Target, replication protein A 14 kDa subunit B from a flowering plant: MDTSNPAVFVNMELLRMYVGRKVRAVIQVIRSEGGVIIGKSTDEQQLVIKGTPPSFPLTTFVEVIGIADSNQSIRAEIWTNFGDTFDTYAYNQLCQLANGEYKHLFL

Starting binder, an antibody Fv: VH: QVQLVQSGAEVKKPGASVKVSCKAFGYTFTKDSIHWVRQAPGQGLEWVGWIKPRNGRTNYAQKFQGRVTMTRDTSISTAYMELSRLRSDDTAVYYCARQRDTSFALDIWGQGTMVTVSS VL: DIQMTQSPSSVSASVGDRVTIACRASESIYDGLNWYQQRPGKAPQLLIYAADKLESGVPSRFSGSGSGTDFTLTINSLQPEDFATYYCQQSLGHPYTFGGGTKLEIK

Computed backbone of the complex, before any changes:
């Protein structure tokens, strides 16, 4: 994975603005279907995660880092388990901050 | 029993506005999104948008952007859809429907509200 | 927008027949396909979600199959109460879009 540019923090609302860019998002894993993971974004929309899952079992909440390849999907390269509980409201506030007046601190 | 109950039929003139209500019973109103779908007489189903009752956020189909406003009152478990600058081709039955969290499907529908726009 | 094409637009069949209704998406929607039944003068009712999962309370004579772009609703042993219009709907991307409907008429 190219690490020369930091991944942009996104939820579903923000994802469409970063198609083609490296992003990071947290999802709730809902199911696997046809070689992808169907997840729920932290702002509660369906989000498709493409790419080979890691060899370790996924927890309920995972962070994915990868390329936003549509306004509804991420091709993930890095998966990080965040456990079975997660503060989605705080994460959405982080996304707003990271994409607002303090954007320069997250890039 | 889980159900959505909508306000009664409306007859409006072109250029007016209509506000349809959708009251939820039998589940935690703030847990699931409310979608609005319309059906013109003899026609298929058309998605208008959704509202998230928890925080009031909305998403509208582009066709309705600028004319539709979705709101809610969590104290009475009621969602609202207001459509302004009505045209005759807005004549339709307007449904509210709940999207169940993990299915991404509209599992409970209101009975529908007929909105007729005529001169 | 993801276009949903439904066929046939209408079908006449007898009680006890097997009826198959097709739905095609203009791009992959993975398993994000729902089926609804609408009886005359009534609101739609959910039959199948996530392409092949039967909604609680729906008779087992209804089944769904498919993934990606091609989906099928099957009614085994058609009953008189199955006279209705059937709609497929994709739930992957906004705007949500519906097929044009299939009117099932009982001979």
């Amino acid at each position: 994975m190219d690490t020369s540019n930091p991944a942009v923090f996104v939820n579903m609302e923000l994802l469409r603005m970063y198609v083609g860019r490296k992003v990071r998002a947290v999802i709730q894993v809902i199911r696997s279907e046809g070689g992808v993971i169907i997840g729920k974004s932290t702002d509660e929309q369906q989000l498709v995660i493409k790419g080979t899952p890691p060899s370790f079992p996924l927890t309920t909440f995972v962070e994915v880092i990868g390329i936003a390849d549509s306004n509804q999907s991420i091709r993930a390269e890095i998966w990080t388990n965040f456990g079975d509980t997660f503060d989605t409201y705080a994460y959405n506030q982080l996304c707003q901050l990271a994409n607002g007046e303090y954007k320069h601190l997250f890039l | 029993q889980v159900q959505l109950v909508q306000s009664g039929a409306e007859v409006k003139k072109p250029g007016a506005s209509v506000k349809v209500s959708c009251k939820a019973f039998g589940y935690t109103f703030t847990k699931d999104s409310i979608h609005w779908v319309r059906q013109a007489p003899g026609q298929g189903l058309e998605w208008v948008g959704w509202i998230k009752p928890r925080n009031g956020r909305t998403n509208y189909a582009q066709k309705f952007q600028g004319r539709v406003t979705m709101t809610r009152d969590t104290s009475i478990s009621t969602a609202y859809m207001e459509l302004s600058r009505l045209r005759s081709d807005d004549t339709a039955v307007y449904y509210c429907a709940r999207q169940r969290d993990t299915s991404f499907a509209l599992d409970i529908w209101g009975q529908g509200t007929m909105v007729t726009v005529s001169s | 927008d993801i276009q949903m094409t439904q066929s046939p637009s209408s079908v006449s069949a007898s009680v006890g027949d097997r009826v198959t209704i097709a739905c095609r998406a203009s791009e992959s929607i993975y398993d994000g396909l729902n089926w609804y039944q609408q009886r005359p003068g009534k609101a739609p009712q959910l039959l199948i979600y996530a392409a092949d999962k039967l909604e609680s309370g729906v008779p087992s004579r209804f089944s769904g199959s498919g993934s990606g772009t091609d989906f099928t609703l099957t009614i085994n042993s058609l009953q008189p109460e199955d006279f209705a219009t059937y709609y497929c709907q994709q739930s992957l991307g906004h705007p949500y879009t519906f097929g044009g409907g299939t009117k099932l008429e009982i001979k």

The site lies mostly on the target's strands, where charged R31, E33, K40 and E44 accompany polar Q45 and Q46 and nonpolar I30, V36, I38 and V48. Initially, the heavy chain (HC) meets K40 and E44 through Q46, while the light chain (LC) reaches R31, E33, V36, Q45, Q46 and V48. Binder residues carry HC or LC, target residues have no prefix, and numbering is sequential along each chain. Every structure and binding verdict here comes from computation rather than measurement.

Q: Is the binder's predicted binding improved by HC D101N, LC G32S and LC L92M together?

A: It appears so, and all three edits are kept. In CDR-H3, HC N101 trades a salt bridge with K40 for backbone hydrogen bonds to Q28 and K40. In CDR-L1, LC S32 hydrogen-bonds to R31 and Q46, where glycine made no lasting contact. In CDR-L3, the flexible LC M92 still rests on Q46 and also reaches V48 and Q72. The pose shifts, and no single edit can take the credit.

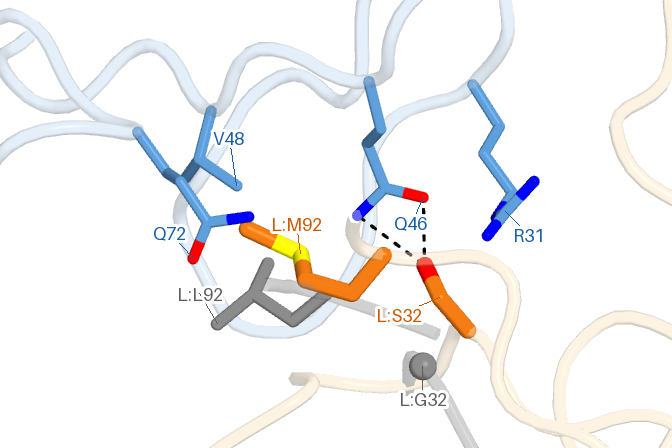
LC L92M and LC G32S, with old side chains in gray, new ones in orange, and target R31, Q46, V48 and Q72 in blue. Throughout, dashed lines are the polar contacts of just the one model drawn; the description keeps to bonds found in a majority of the models.

Q: What is the predicted net effect on binding when the best design so far receives LC S32T?

A: A net loss is predicted, so serine stays. Threonine leans against Q46 but lacks serine's hydrogen bonds to R31 and Q46. The binder shifts, and HC N101 loses its backbone bond to K40. The added methyl group may keep the hydroxyl from lining up with its partners.

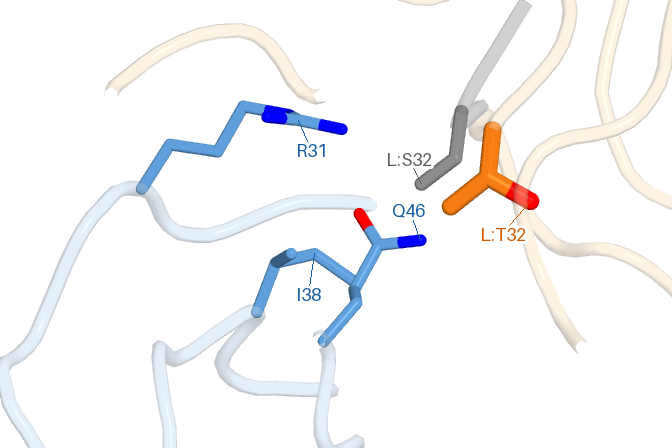
LC S32T with target R31, I38 and Q46.

Q: Does HC R57Y strengthen or weaken the modelled complex?

A: It does neither appreciably in the model, and the edit is not kept. Arginine at this CDR-H2 position lies against Y89, whereas tyrosine lies against D43. One contact seems to substitute for the other.

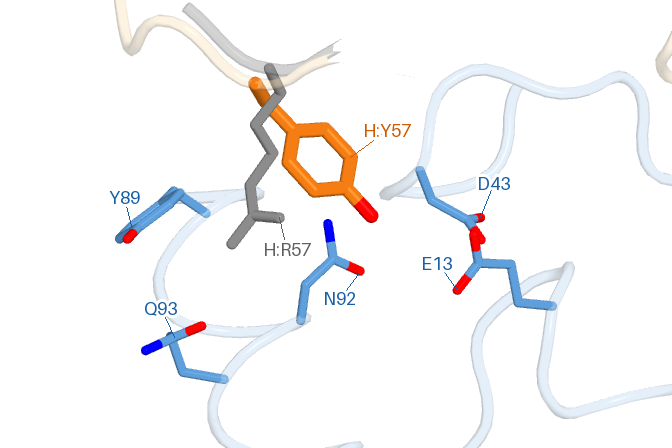
HC R57Y with target E13, D43 and Y89.

Q: Does the HC Q99L variant lose predicted affinity?

A: Yes, predicted affinity falls, so glutamine stays. This CDR-H3 residue only grazes K40, and leucine has no stable contact. However, HC N101 and HC S103 lose their backbone bonds to K40, despite new hydrogen bonds from HC N101 and LC S91. Glutamine may therefore help by supporting the loop's shape.

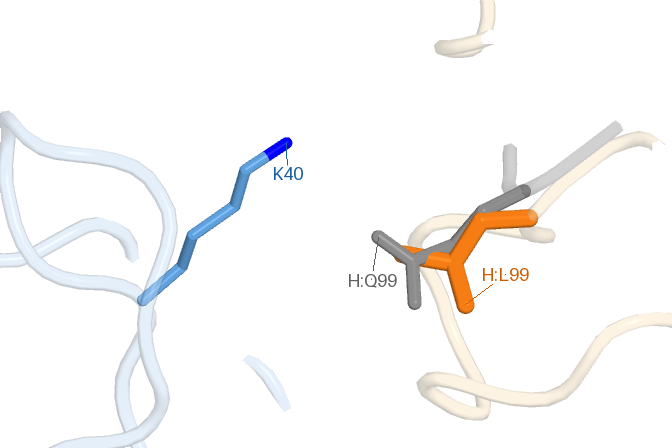
HC Q99L with target K40.

Q: How would HC N55P, HC F104Y and LC D31M change predicted engagement with the target?

A: They greatly weaken predicted engagement and are discarded. Beforehand, HC N55 brushes Y89, HC F104 in CDR-H3 sits against I30, K40 and Q46, and LC D31 forms a salt bridge with R31. The variant cannot be placed reliably, so its contacts are unknown. A constrained CDR-H2, an added hydroxyl or a lost charge could each contribute.

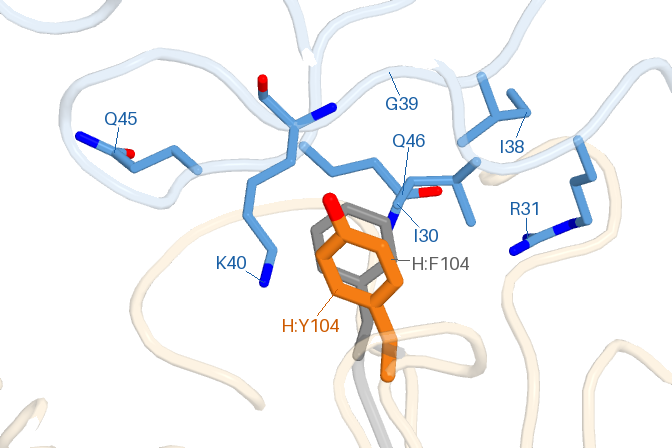
HC F104Y with target I30, I38, K40 and Q46.

Q: Is predicted binding improved by HC F104S?

A: It appears not; predicted binding worsens, and phenylalanine stays. Serine hydrogen-bonds to Q46 but gives up the ring's packing against I30, K40 and Q46, while neighbouring HC S103 loses its backbone bond to K40. A small polar group probably cannot replace a ring that covers isoleucine and the hydrocarbon stem of lysine.

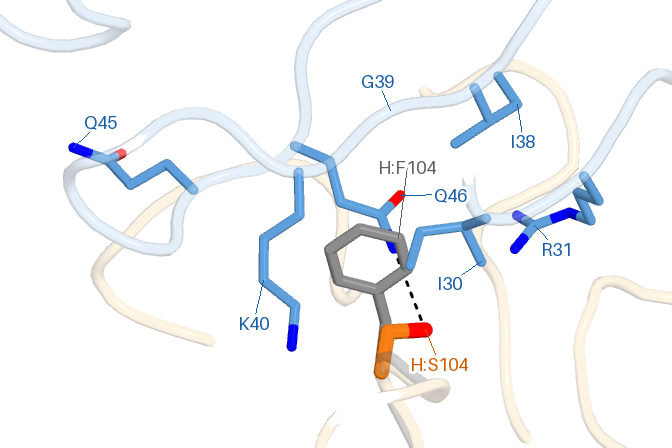
HC F104S with target I30, K40 and Q46.

Q: What is the expected net effect on binding of HC K52Y, HC T102I and HC F104T?

A: A large loss is expected, and none is kept. The edits remove the salt bridge from HC K52 to E44, replace HC T102 at the fringe of Q28, I30 and K40, and take away the HC F104 ring. No dependable pose emerges. The lost charge pair and packing are plausible causes, but this trial cannot separate them.

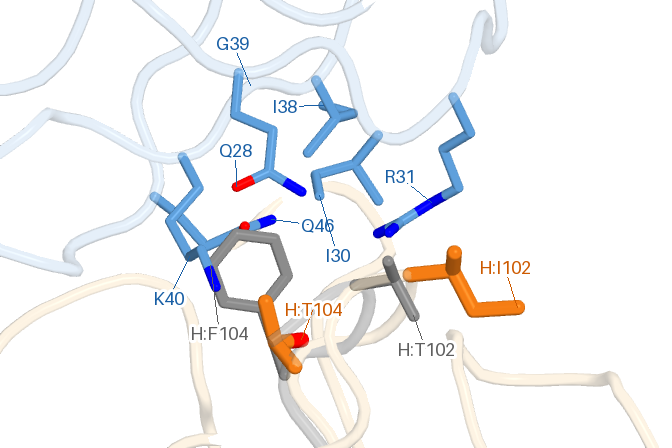
HC F104T and HC T102I with target Q28, I30, K40 and Q46.

Q: Does HC R54W strengthen or weaken the predicted complex?

A: It weakens the predicted complex, so arginine stays. This CDR-H2 residue hardly reaches T88, while tryptophan settles against E44. Meanwhile HC W50 loses its packing on E44, HC K52 loses its salt bridge there, and HC R57 leaves Y89. The bulky ring seems to displace more useful contacts.

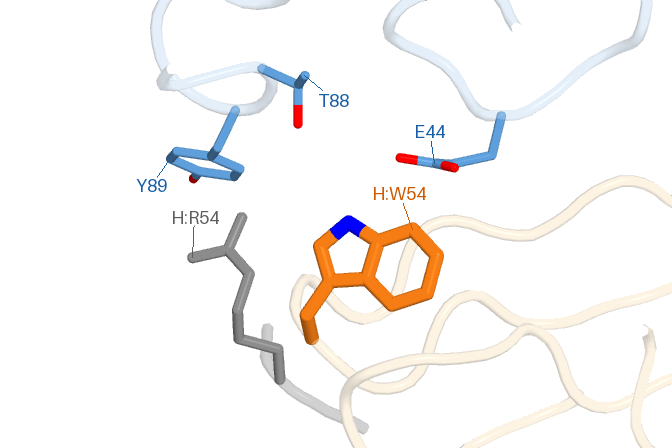
HC R54W with target E44, T88 and Y89.

Q: Does the LC Y30F variant lose computed affinity?

A: No, it gains computed affinity and becomes the best design so far. Tyrosine at this CDR-L1 position rests on V48, whereas phenylalanine covers V36, I38 and V48. Removing the hydroxyl probably lets the ring sit better on this nonpolar patch. New backbone hydrogen bonds also link LC S28 to Q72 and LC M92 to Q46.

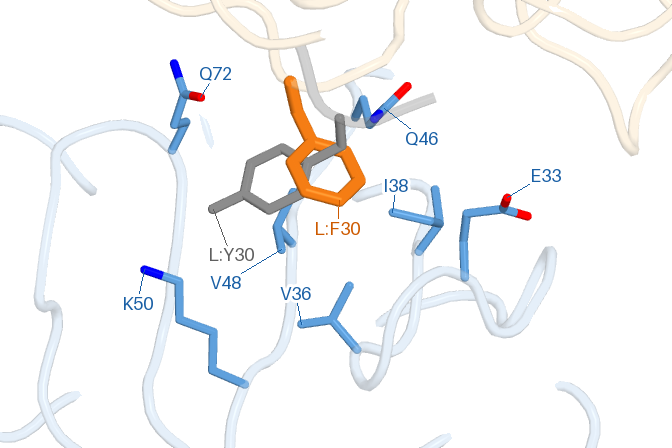
LC Y30F with target V36, I38 and V48.

Q: How would HC R100E, HC F104T and LC A50E change modelled engagement?

A: They weaken modelled engagement and are dropped. HC position 100 only skims K40 with either charge. In CDR-L2, LC E50 turns a marginal contact with R31 into a salt bridge, but HC T104 keeps only Q46 from the ring's former partners. The lost packing may outweigh the new charge pair, though neither edit is tested alone.

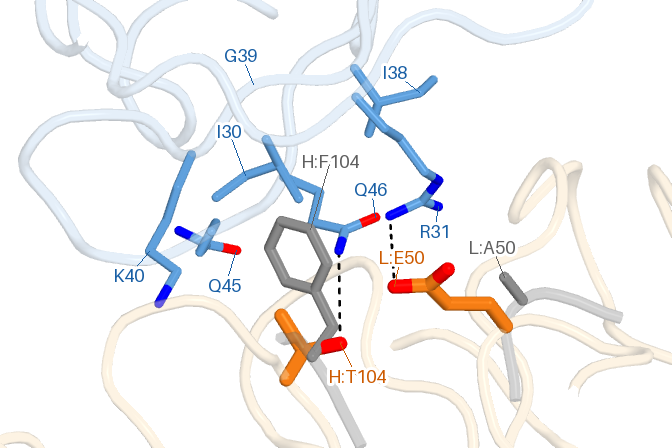
HC F104T and LC A50E with target I30, R31, K40 and Q46.

Q: Is predicted binding improved by HC F104N?

A: It appears not; predicted binding worsens sharply, and phenylalanine stays. Like serine, asparagine hydrogen-bonds to Q46 and abandons I30 and K40. LC D31 also loses its hydrogen bond to Q46. Both single edits suggest that nonpolar coverage matters more here than a polar bond.

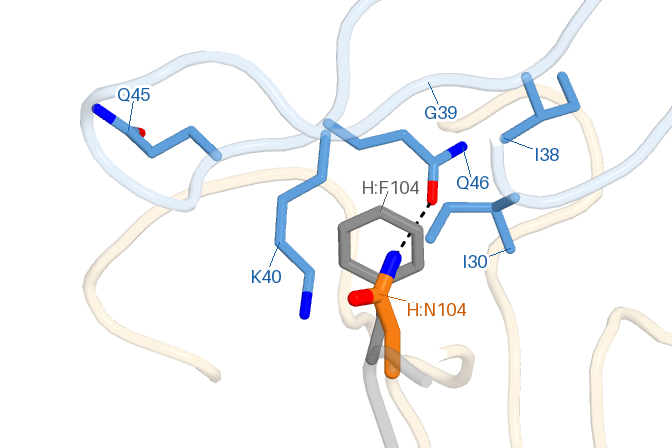
HC F104N with target I30, I38, K40 and Q46.

Q: What is the predicted net effect on binding of adding LC S32N to the best design so far?

A: A large loss is predicted, so serine stays. Serine at this stage hydrogen-bonds to Q46, and asparagine bonds to both Q46 and R31. Yet the binder moves, separating HC W50 from E44 and HC R57 from Y89, and breaking the backbone bond from HC N101 to K40. As with threonine, a larger residue here seems to disturb the heavy chain's fit.

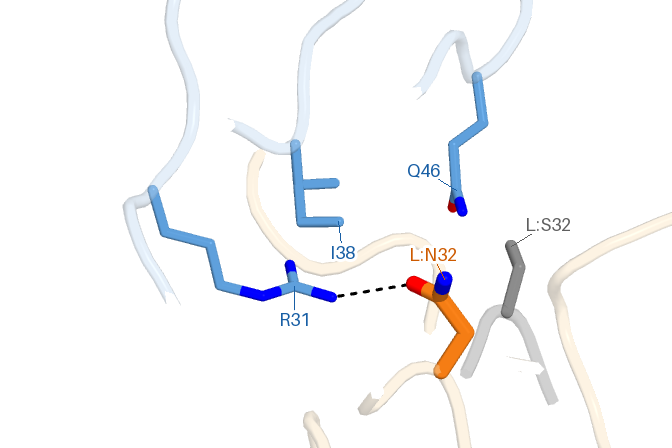
LC S32N with target R31, I38 and Q46.

Q: Do LC E27Q, LC K53N and LC H94V strengthen or weaken the modelled complex?

A: They weaken it greatly in the model and are discarded. LC Q27 loses a faint touch on N71 and Q72, and LC N53 loses lysine's salt bridge with E33. In CDR-L3, LC H94 lies against E44 and Q45 with a backbone bond to Q45, while valine merely brushes Q45 and Q72. The pose also shifts, and the cost cannot be assigned to one edit.

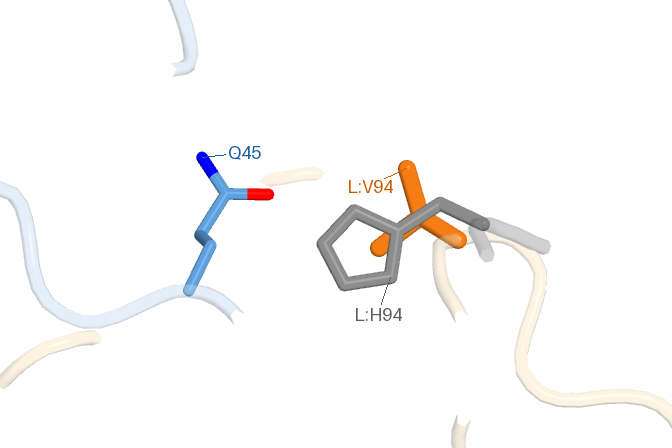
LC H94V with target Q45, the old binder overlaid on the new pose.

Q: Does the HC A105E variant lose predicted affinity?

A: No, it gains predicted affinity, and the edit is kept. Neither alanine nor glutamate at this CDR-H3 position holds a contact with the target, so direct contacts do not explain the gain. Adjacent HC F104 now also reaches I38, which may reflect a subtle adjustment of the loop.

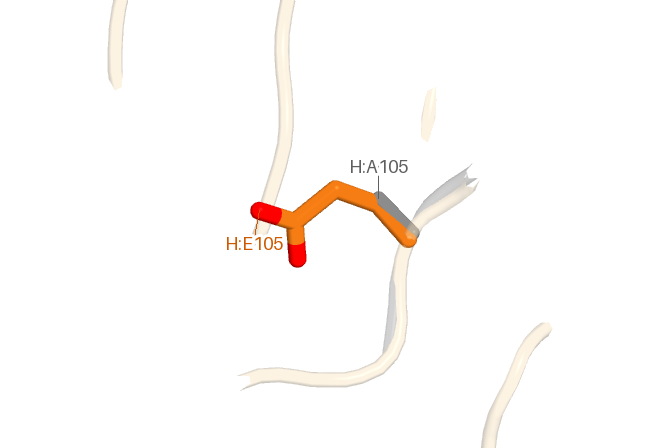
HC A105E, with no target residue near enough to draw.

Q: How would HC F104Y, LC S28F and LC D31S change predicted engagement?

A: They severely weaken predicted engagement, and none is kept. Beforehand, HC F104 covers I30, I38, K40 and Q46, LC S28 has a backbone bond to Q72, and LC D31 pairs with R31 while lying near the like-charged E33. The variant has no trustworthy pose. It shares HC F104Y and the loss of LC D31 with an earlier large loss, making both suspect without isolating either.

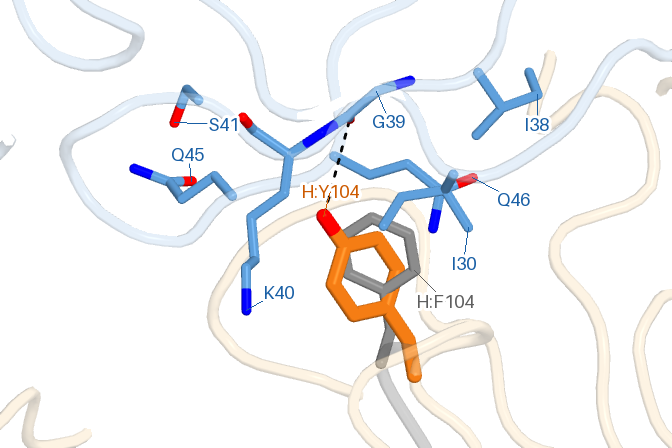
HC F104Y with target I30, I38, K40 and Q46.

The best design overall carries HC D101N, HC A105E, LC Y30F, LC G32S and LC L92M, and is predicted to bind far better than the start.

Its sequence: VH: QVQLVQSGAEVKKPGASVKVSCKAFGYTFTKDSIHWVRQAPGQGLEWVGWIKPRNGRTNYAQKFQGRVTMTRDTSISTAYMELSRLRSDDTAVYYCARQRNTSFELDIWGQGTMVTVSS VL: DIQMTQSPSSVSASVGDRVTIACRASESIFDSLNWYQQRPGKAPQLLIYAADKLESGVPSRFSGSGSGTDFTLTINSLQPEDFATYYCQQSMGHPYTFGGGTKLEIK

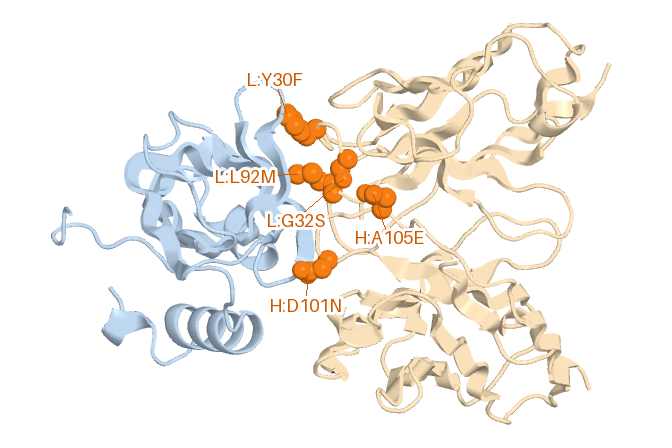
The final complex, with the target pale blue, the binder pale orange, and side chains that differ from the start as orange spheres.

For this target, the predictions favor nonpolar rings on the exposed strands: phenylalanine at HC 104 over I30, I38, K40 and Q46, and at LC 30 over V36, I38 and V48. At LC 32 they favor a small hydrogen-bonding serine facing Q46. HC N101 and LC M92, introduced together with that serine, supply backbone bonds to Q28, K40 and Q46. Glutamate is preferred to alanine at HC 105, apparently indirectly.

Around these, the favored design keeps complementary charges, with HC K52 and HC R57 at E44, LC D31 at R31 and LC K53 at E33, plus LC H94 against E44 and Q45. Their individual worth is less certain, and HC 57 tolerates tyrosine when tested.

The predictions disfavor small polar residues at HC 104, threonine or asparagine at LC 32, leucine at HC 99 and tryptophan at HC 54. Tyrosine at HC 104 is doubtful too, though tried only in combination. Above all, they discourage gaining a local contact at the expense of ring packing or the heavy chain's hold on K40 and E44.